# Shaping a nanobody against a B12-binding domain

The target is the B12-binding domain of the methanol corrinoid protein from Methanosarcina barkeri. The site consists mostly of loops, with neighbouring helix and strand residues, and mixes charged with hydrophobic side chains.

Target sequence: KGTVVCHVAEGDVHDIGKNIVTALLRANGYNVVDLGRDVPAEEVLAAVQKEKPIMLTGTALMTTTMYAFKEVNDMLLENGIKIPFACGGGAVNQDFVSQFALGVYGEEAADAPKIADAIIAGTTDV

Starting nanobody: EVQLLESGGGEVQPGGSLRLSCAASGFTFSSNDMSWYRQAPGKQREWVSYILRNGSSYYAESVKGRFTISRDNAKNTLYLQMSSLRAEDTAVYYCAKDNKYIYIKDPDDDNLVWGQGTLVTVKP

Backbone model:
Amino acid sequence: KGTVVCHVAEGDVHDIGKNIVTALLRANGYNVVDLGRDVPAEEVLAAVQKEKPIMLTGTALMTTTMYAFKEVNDMLLENGIKIPFACGGGAVNQDFVSQFALGVYGEEAADAPKIADAIIAGTTDV
Amino acid sequence: EVQLLESGGGEVQPGGSLRLSCAASGFTFSSNDMSWYRQAPGKQREWVSYILRNGSSYYAESVKGRFTISRDNAKNTLYLQMSSLRAEDTAVYYCAKDNKYIYIKDPDDDNLVWGQGTLVTVKP
Repeated sequence: KGTVVCHVAEGDVHDIGKNIVTALLRANGYNVVDLGRDVPAEEVLAAVQKEKPIMLTGTALMTTTMYAFKEVNDMLLENGIKIPFACGGGAVNQDFVSQFALGVYGEEAADAPKIADAIIAGTTDV
Repeated sequence: EVQLLESGGGEVQPGGSLRLSCAASGFTFSSNDMSWYRQAPGKQREWVSYILRNGSSYYAESVKGRFTISRDNAKNTLYLQMSSLRAEDTAVYYCAKDNKYIYIKDPDDDNLVWGQGTLVTVKP
């Protein structure tokens, strides 16, 4: 179906939510590259360049760590990569995610496969 | 249906300037990212620039400092201001609209809607 790269924000060690996301994506037929937790933006970029996923996910449970997602967003764009970046976790909300161009808000783990399915179907252009 | 119509191409001397336009219709222009590509005779199509719906702009290294991409959301028009033109800039220039995710240097053609192109010739 496609590859999804998953990670937890730099400085954040809470990976239970990410593990649920990876399990749900795999159950829905996606190939998951799991980068783990506390992942610097440059490691995220390297993995995206290598794996060429259809979607990137990020999880953050602290308001201090969720700002790493803006660095990831900017780094992808500067490197010519425009893929959906589904961001979630207890600290993350729609207002925050709407501040960066690639951001798509995931309120719950089940949103990840739904967003991925929409990407494959081409319904993200509304 | 989505339509993209490029204009503004022509012949120019080295060091000259041109402004390309792309008139867009059939979609909500302000909600979409836009790109310019070019194809020189006998070469593969290559990326030139893209501009996000929020106005942020990015450029291929070969055109940085010489080309400026811009958009006018009220007129549904994408622009490429080209200056300090060189012989190697001779190409057909294409306007493109994203539909899906894009790896700019190696794009999946299914992720883009293309215009018909406008020819830019920089005379030797």

All structures and binding outcomes here are computed predictions, with no measurements behind them. Numbering runs sequentially along each chain rather than following an antibody scheme, and every change is made to the binder.

## Trial 1: I104L

In CDR3, Ile104 rests against target Gly80, and their backbones share a hydrogen bond. With I104L, the modelled complex seems much more tightly bound, and this becomes the working design.

Leucine keeps both contacts. Binder Asn99 gains a backbone hydrogen bond to target Lys82, and binder Tyr101 settles against target Lys82 and Pro84. Leucine's different branching may let the whole loop seat better.

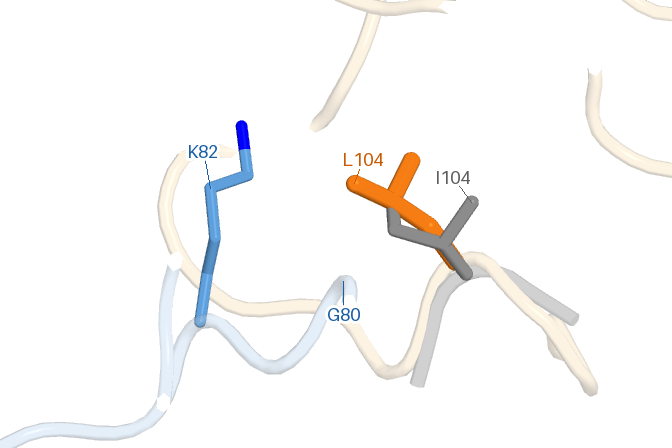
I104L beside target Gly80 and Lys82, with the old side chain gray, the new one orange and target residues blue. Dashes in these pictures mark polar contacts in a single prediction; the text counts only contacts that most of the models share.

## Trial 2: Y50V/Y103L

Tyr50 in CDR2 touches target Gly80 and hydrogen-bonds to the backbone of target Leu77. Tyr103 in CDR3 lies against target Lys52, Ile81 and Ile83, hydrogen-bonding to the backbone of target Pro53. With Y50V/Y103L, predicted binding weakens sharply, and the pair is dropped.

No reliable pose emerges. Losing both rings and their hydroxyls probably costs packing and hydrogen bonds together.

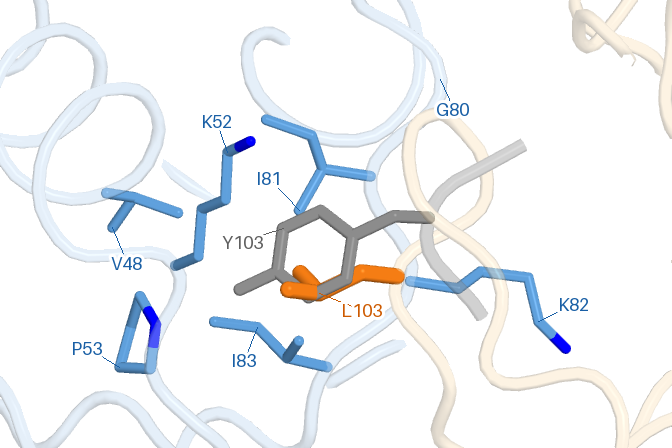
Y103L among target Lys52, Pro53, Ile81 and Ile83.

## Trial 3: Y50V/L104Y

Binder Tyr50 contacts target Leu77 and Gly80, while binder Leu104 pairs with that glycine's backbone. Due to Y50V/L104Y, the modelled interaction is severely undermined, so the working design stands.

Tyr104 keeps the pairing and adds a hydrogen bond to target Lys82. However, Val50 makes no lasting contact, and binder Leu52 leaves target Leu77. The CDR2 losses may outweigh the gains.

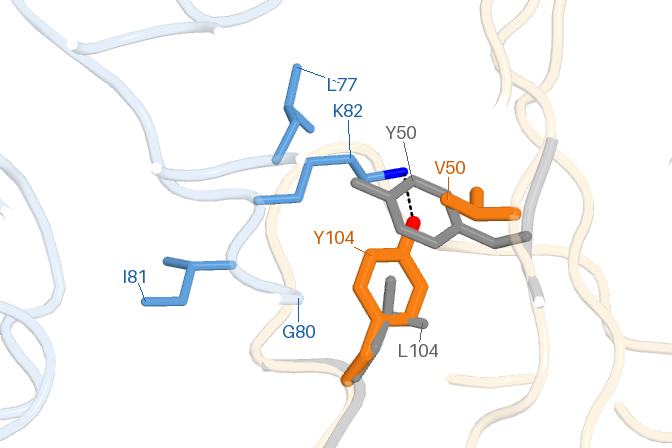
Y50V and L104Y with target Leu77, Gly80 and Lys82.

## Trial 4: Y101V/Y103W

Tyr101 in CDR3 covers target Lys82, Ile83 and Pro84, and Tyr103 bonds to the target's Pro53 backbone. Calculations indicate that Y101V/Y103W strongly disfavors complex formation, and neither change is kept.

The binder's placement becomes uncertain. Valine may be too small for one position, or tryptophan too bulky for the other.

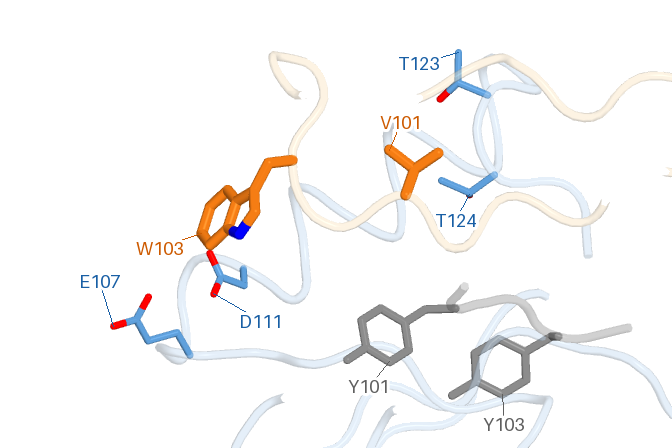
Y101V and Y103W, with the old binder laid onto the new pose, near target Glu107, Asp111, Thr123 and Thr124.

## Trial 5: Y103W/K105D

Tyr103 sits against target Lys52, Ile81 and Ile83, whereas Lys105 in CDR3 only grazes target Asn79 and Gly80. The binder with Y103W/K105D is a far weaker predicted hit than the working design and is set aside.

There is no dependable pose to inspect. Both Trp103 variants fare poorly, casting suspicion on that change, although neither isolates it.

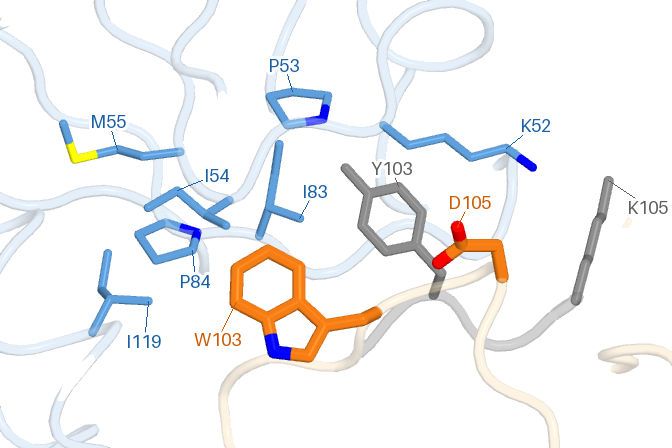
Y103W and K105D with target Lys52, Pro53 and Ile83.

## Trial 6: I102G/Y103I

Ile102 in CDR3 pairs backbones with target Lys82, and Tyr103 hydrogen-bonds to target Pro53. Judged against the working design, I102G/Y103I confers greatly diminished predicted binding and is discarded.

The new contacts cannot be assigned with confidence. Glycine may make the loop too flexible, and isoleucine cannot supply tyrosine's hydroxyl.

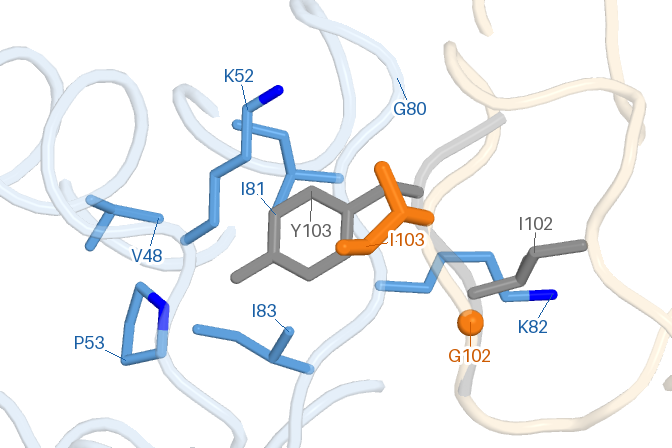
I102G and Y103I with target Pro53, Ile81, Lys82 and Ile83.

## Trial 7: Y101I/K105N

Tyr101 lies over target Lys82, Ile83 and Pro84, while Lys105 brushes target Asn79 and Gly80. With Y101I/K105N, the modelled complex seems much more loosely bound, and the working design stays.

No clear binding mode is found. Losing the aromatic ring is a plausible cause, though Asn105 may contribute.

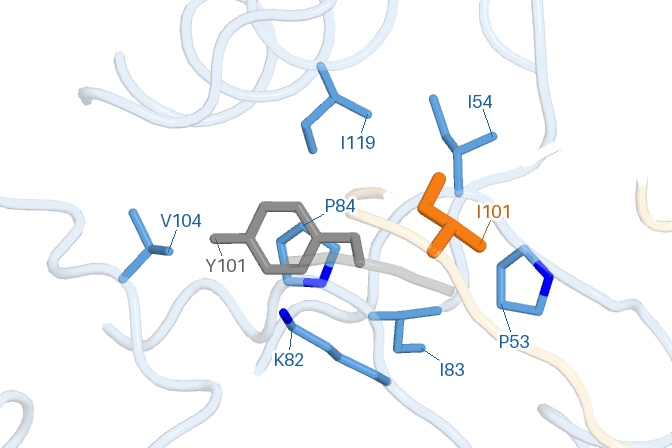
Y101I near target Lys82, Ile83, Pro84 and Ile119.

## Trial 8: K100G/K105D

Both CDR3 lysines make only glancing contact, Lys100 with target Lys82 and Lys105 with target Asn79 and Gly80. With K100G/K105D, computed binding weakens greatly, so neither is retained.

The pose shifts. Gly100 makes a backbone hydrogen bond to target Lys82, but Asp105 finds no stable partner, and CDR2 loses contacts with target Leu77 and Glu78. A more flexible loop or the altered charge could drive this movement.

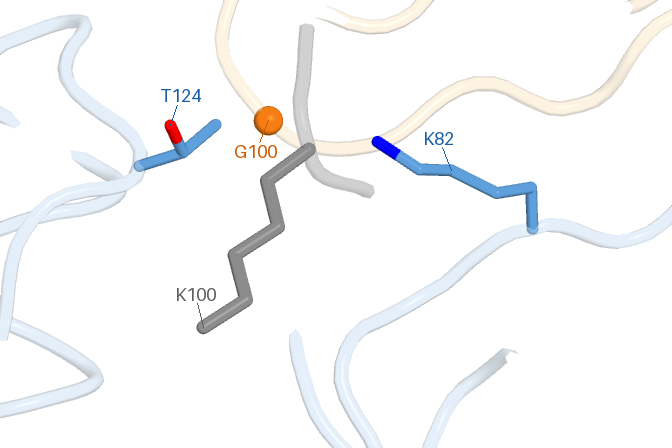
K100G near target Lys82 and Thr124, with the old binder superimposed on the new pose.

## Trial 9: R53K/Y101W

Arg53 in CDR2 has no persistent target contact, while Tyr101 touches target Lys82, Ile83 and Pro84. Due to R53K/Y101W, the predicted interaction is reinforced, and both changes enter the working design.

Lys53 also stays unengaged. Trp101 gives up target Lys82, keeps the other two contacts and reaches target Leu102, Val104 and Ile119. Wider coverage of this hydrophobic patch probably helps, although the two changes are not separated.

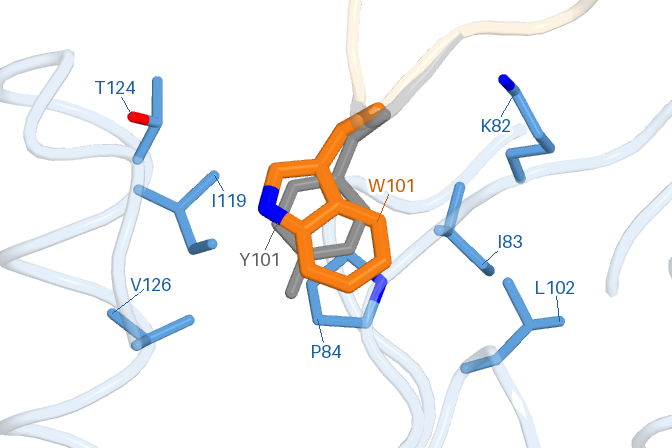
Y101W with target Ile83, Pro84, Leu102 and Ile119.

## Trial 10: Y58I/L104Y

Tyr58 in CDR2 leans on target Leu77 and Glu78, and Leu104 pairs with target Gly80. Calculations indicate that Y58I/L104Y heavily disfavors complex formation, and the pair is rejected.

The pose is too uncertain to interpret. Isoleucine may cover the target helix less well, or tyrosine may crowd position 104.

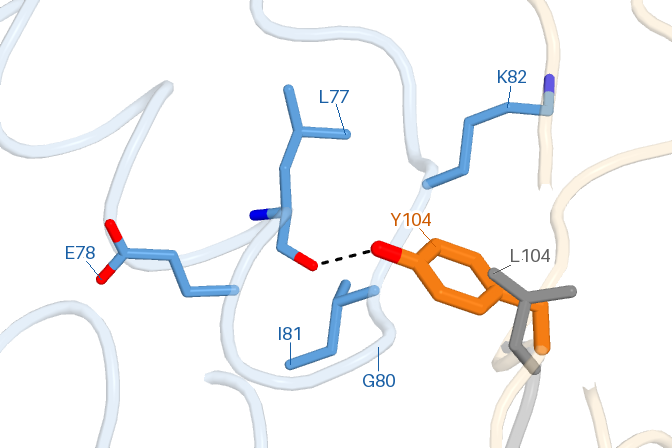
L104Y near target Leu77, Gly80 and Lys82.

## Trial 11: K100E/W101I

Lys100 skims target Lys82 and Thr124, while Trp101 spans the hydrophobic patch. The binder with K100E/W101I is predicted to be a much weaker hit, and the working design is unchanged.

Glu100 holds no steady contact, and Ile101 merely grazes target Lys82. Leaving the patch uncovered likely hurts, with the charge reversal a possible added cost.

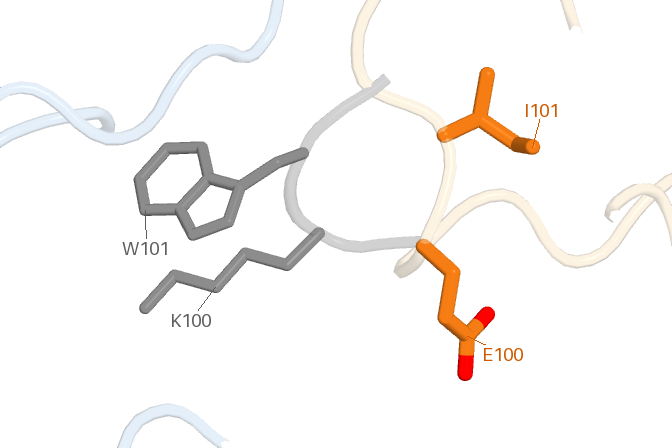
K100E and W101I, with the old binder laid onto the new pose and no target residue near enough to draw.

## Trial 12: D106Q

Asp106 in CDR3 forms a salt bridge with target Lys52. Judged against the working design, D106Q confers far poorer predicted binding and is not adopted.

Gln106 still hydrogen-bonds to that lysine, but a neutral amide cannot balance its charge. The bridge from binder Lys64 to target Glu78 also disappears. This single change suggests that target Lys52 prefers an acidic partner.

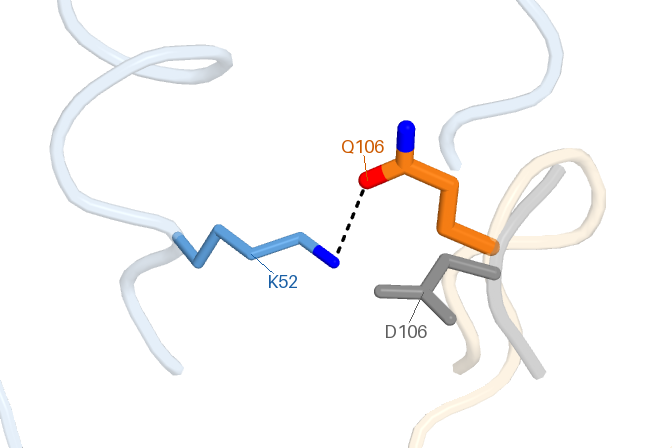
D106Q beside target Lys52.

## Trial 13: K105D/L112V

Lys105 now rests on target Asn79, while Leu112, also in CDR3, has no regular target contact. With K105D/L112V, the modelled complex seems slightly more tightly bound, and both changes are carried forward.

Asp105 takes over the salt bridge to target Lys52 from binder Asp106, and framework Trp47 meets target Gly80. Val112 remains unengaged. Trading one bridge for another may explain why the gain is small. K105D also appears in two poorer variants, so its value may depend on the surrounding sequence.

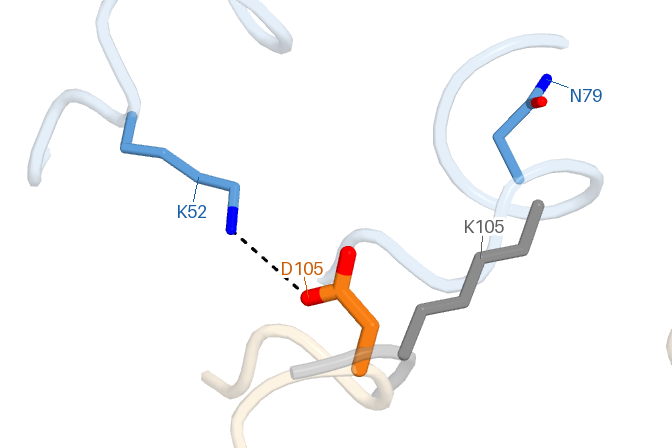
K105D with target Lys52 and Asn79.

## Trial 14: W101N

Trp101 contacts target Ile83, Pro84, Leu102, Val104 and Ile119. With W101N, predicted binding weakens, so tryptophan stays.

Asn101 leaves the patch and scarcely reaches target Lys82, while neighbouring CDR3 residues lose contacts too. Because the change stands alone, it gives direct support for a large nonpolar side chain here.

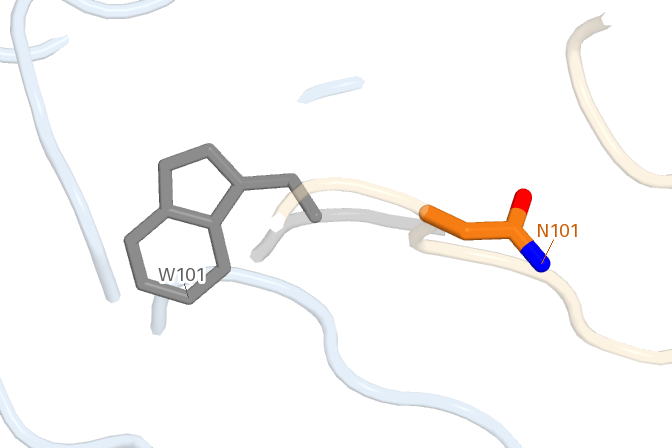
W101N, with the old binder overlaid on the new pose and no target residue close enough to show.

## Trial 15: Y58R/I102M

Tyr58 lies against target Leu77 and Glu78, and Ile102 pairs backbones with target Lys82. Calculations indicate that Y58R/I102M is roughly neutral toward complex formation, and the working design is kept as it is.

Both new residues preserve those contacts, and Arg58 adds a salt bridge to target Glu78. Packing lost by binder Trp47 and Tyr50 may offset that gain.

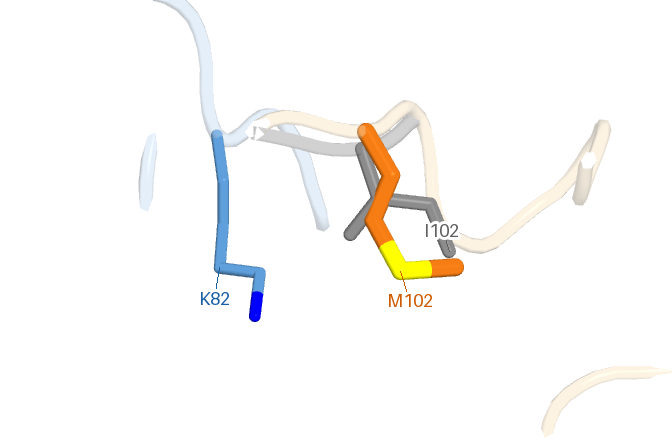
I102M beside target Lys82.

## Trial 16: W101Y/D105V

Trp101 covers the hydrophobic patch, and Asp105 bridges to target Lys52. The binder with W101Y/D105V is a far weaker computed hit than the working design and is dropped.

Tyr101 falls short of target Leu102, Val104 and Ile119, and Val105 only brushes target Asn79 and Gly80. Binder Asp106 recovers the bridge to target Lys52, but bridges to target Glu78 and Lys82 are lost. Those losses and the smaller ring probably both matter.

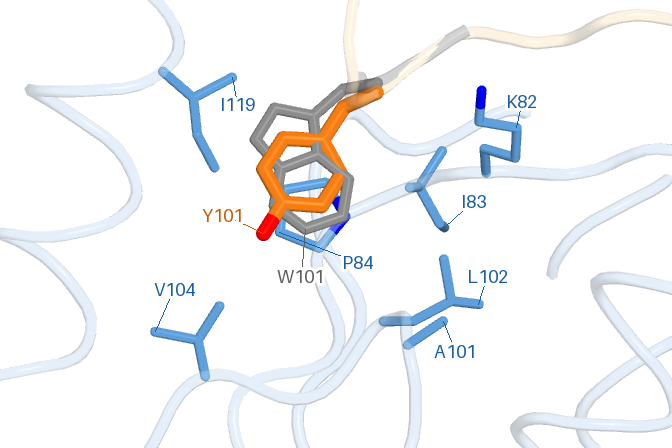
W101Y with target Lys82, Ile83, Pro84, Leu102, Val104 and Ile119.

## The resulting design

The best design comes from trial 13 and carries R53K/Y101W/I104L/K105D/L112V. It is predicted to bind far better than the start, with a confidently modelled interface.

Final sequence: EVQLLESGGGEVQPGGSLRLSCAASGFTFSSNDMSWYRQAPGKQREWVSYILKNGSSYYAESVKGRFTISRDNAKNTLYLQMSSLRAEDTAVYYCAKDNKWIYLDDPDDDNVVWGQGTLVTVKP

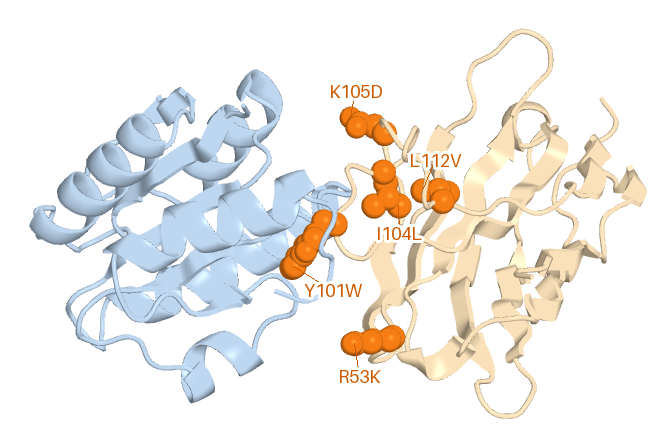
The whole final complex, with the target pale blue, the binder pale orange and side chains that differ from the start as orange spheres.

## What this target wants

The predictions favor a CDR3 whose backbone pairs with target Lys82 and Gly80 through binder positions 102 and 104. Leucine is preferred at 104, while 102 takes isoleucine and apparently methionine. They also favor tryptophan at 101 over the hydrophobic patch, tyrosine at 103 reaching the target's Pro53 backbone, and an aspartate at 105 or 106 facing target Lys52.

Around this core, binder Tyr50, Leu52 and Tyr58 cover target Leu77, with arginine seemingly tolerated at 58. Binder Asp33 and Asp98 pair with target Lys82, and binder Lys64 with target Glu78.

The predictions argue against shrinking residue 101 or neutralizing the partner of target Lys52. Replacing binder Tyr50 or Tyr103, placing tyrosine at 104 and introducing glycine at 100 or 102 also look unfavorable, though that evidence comes only from paired changes.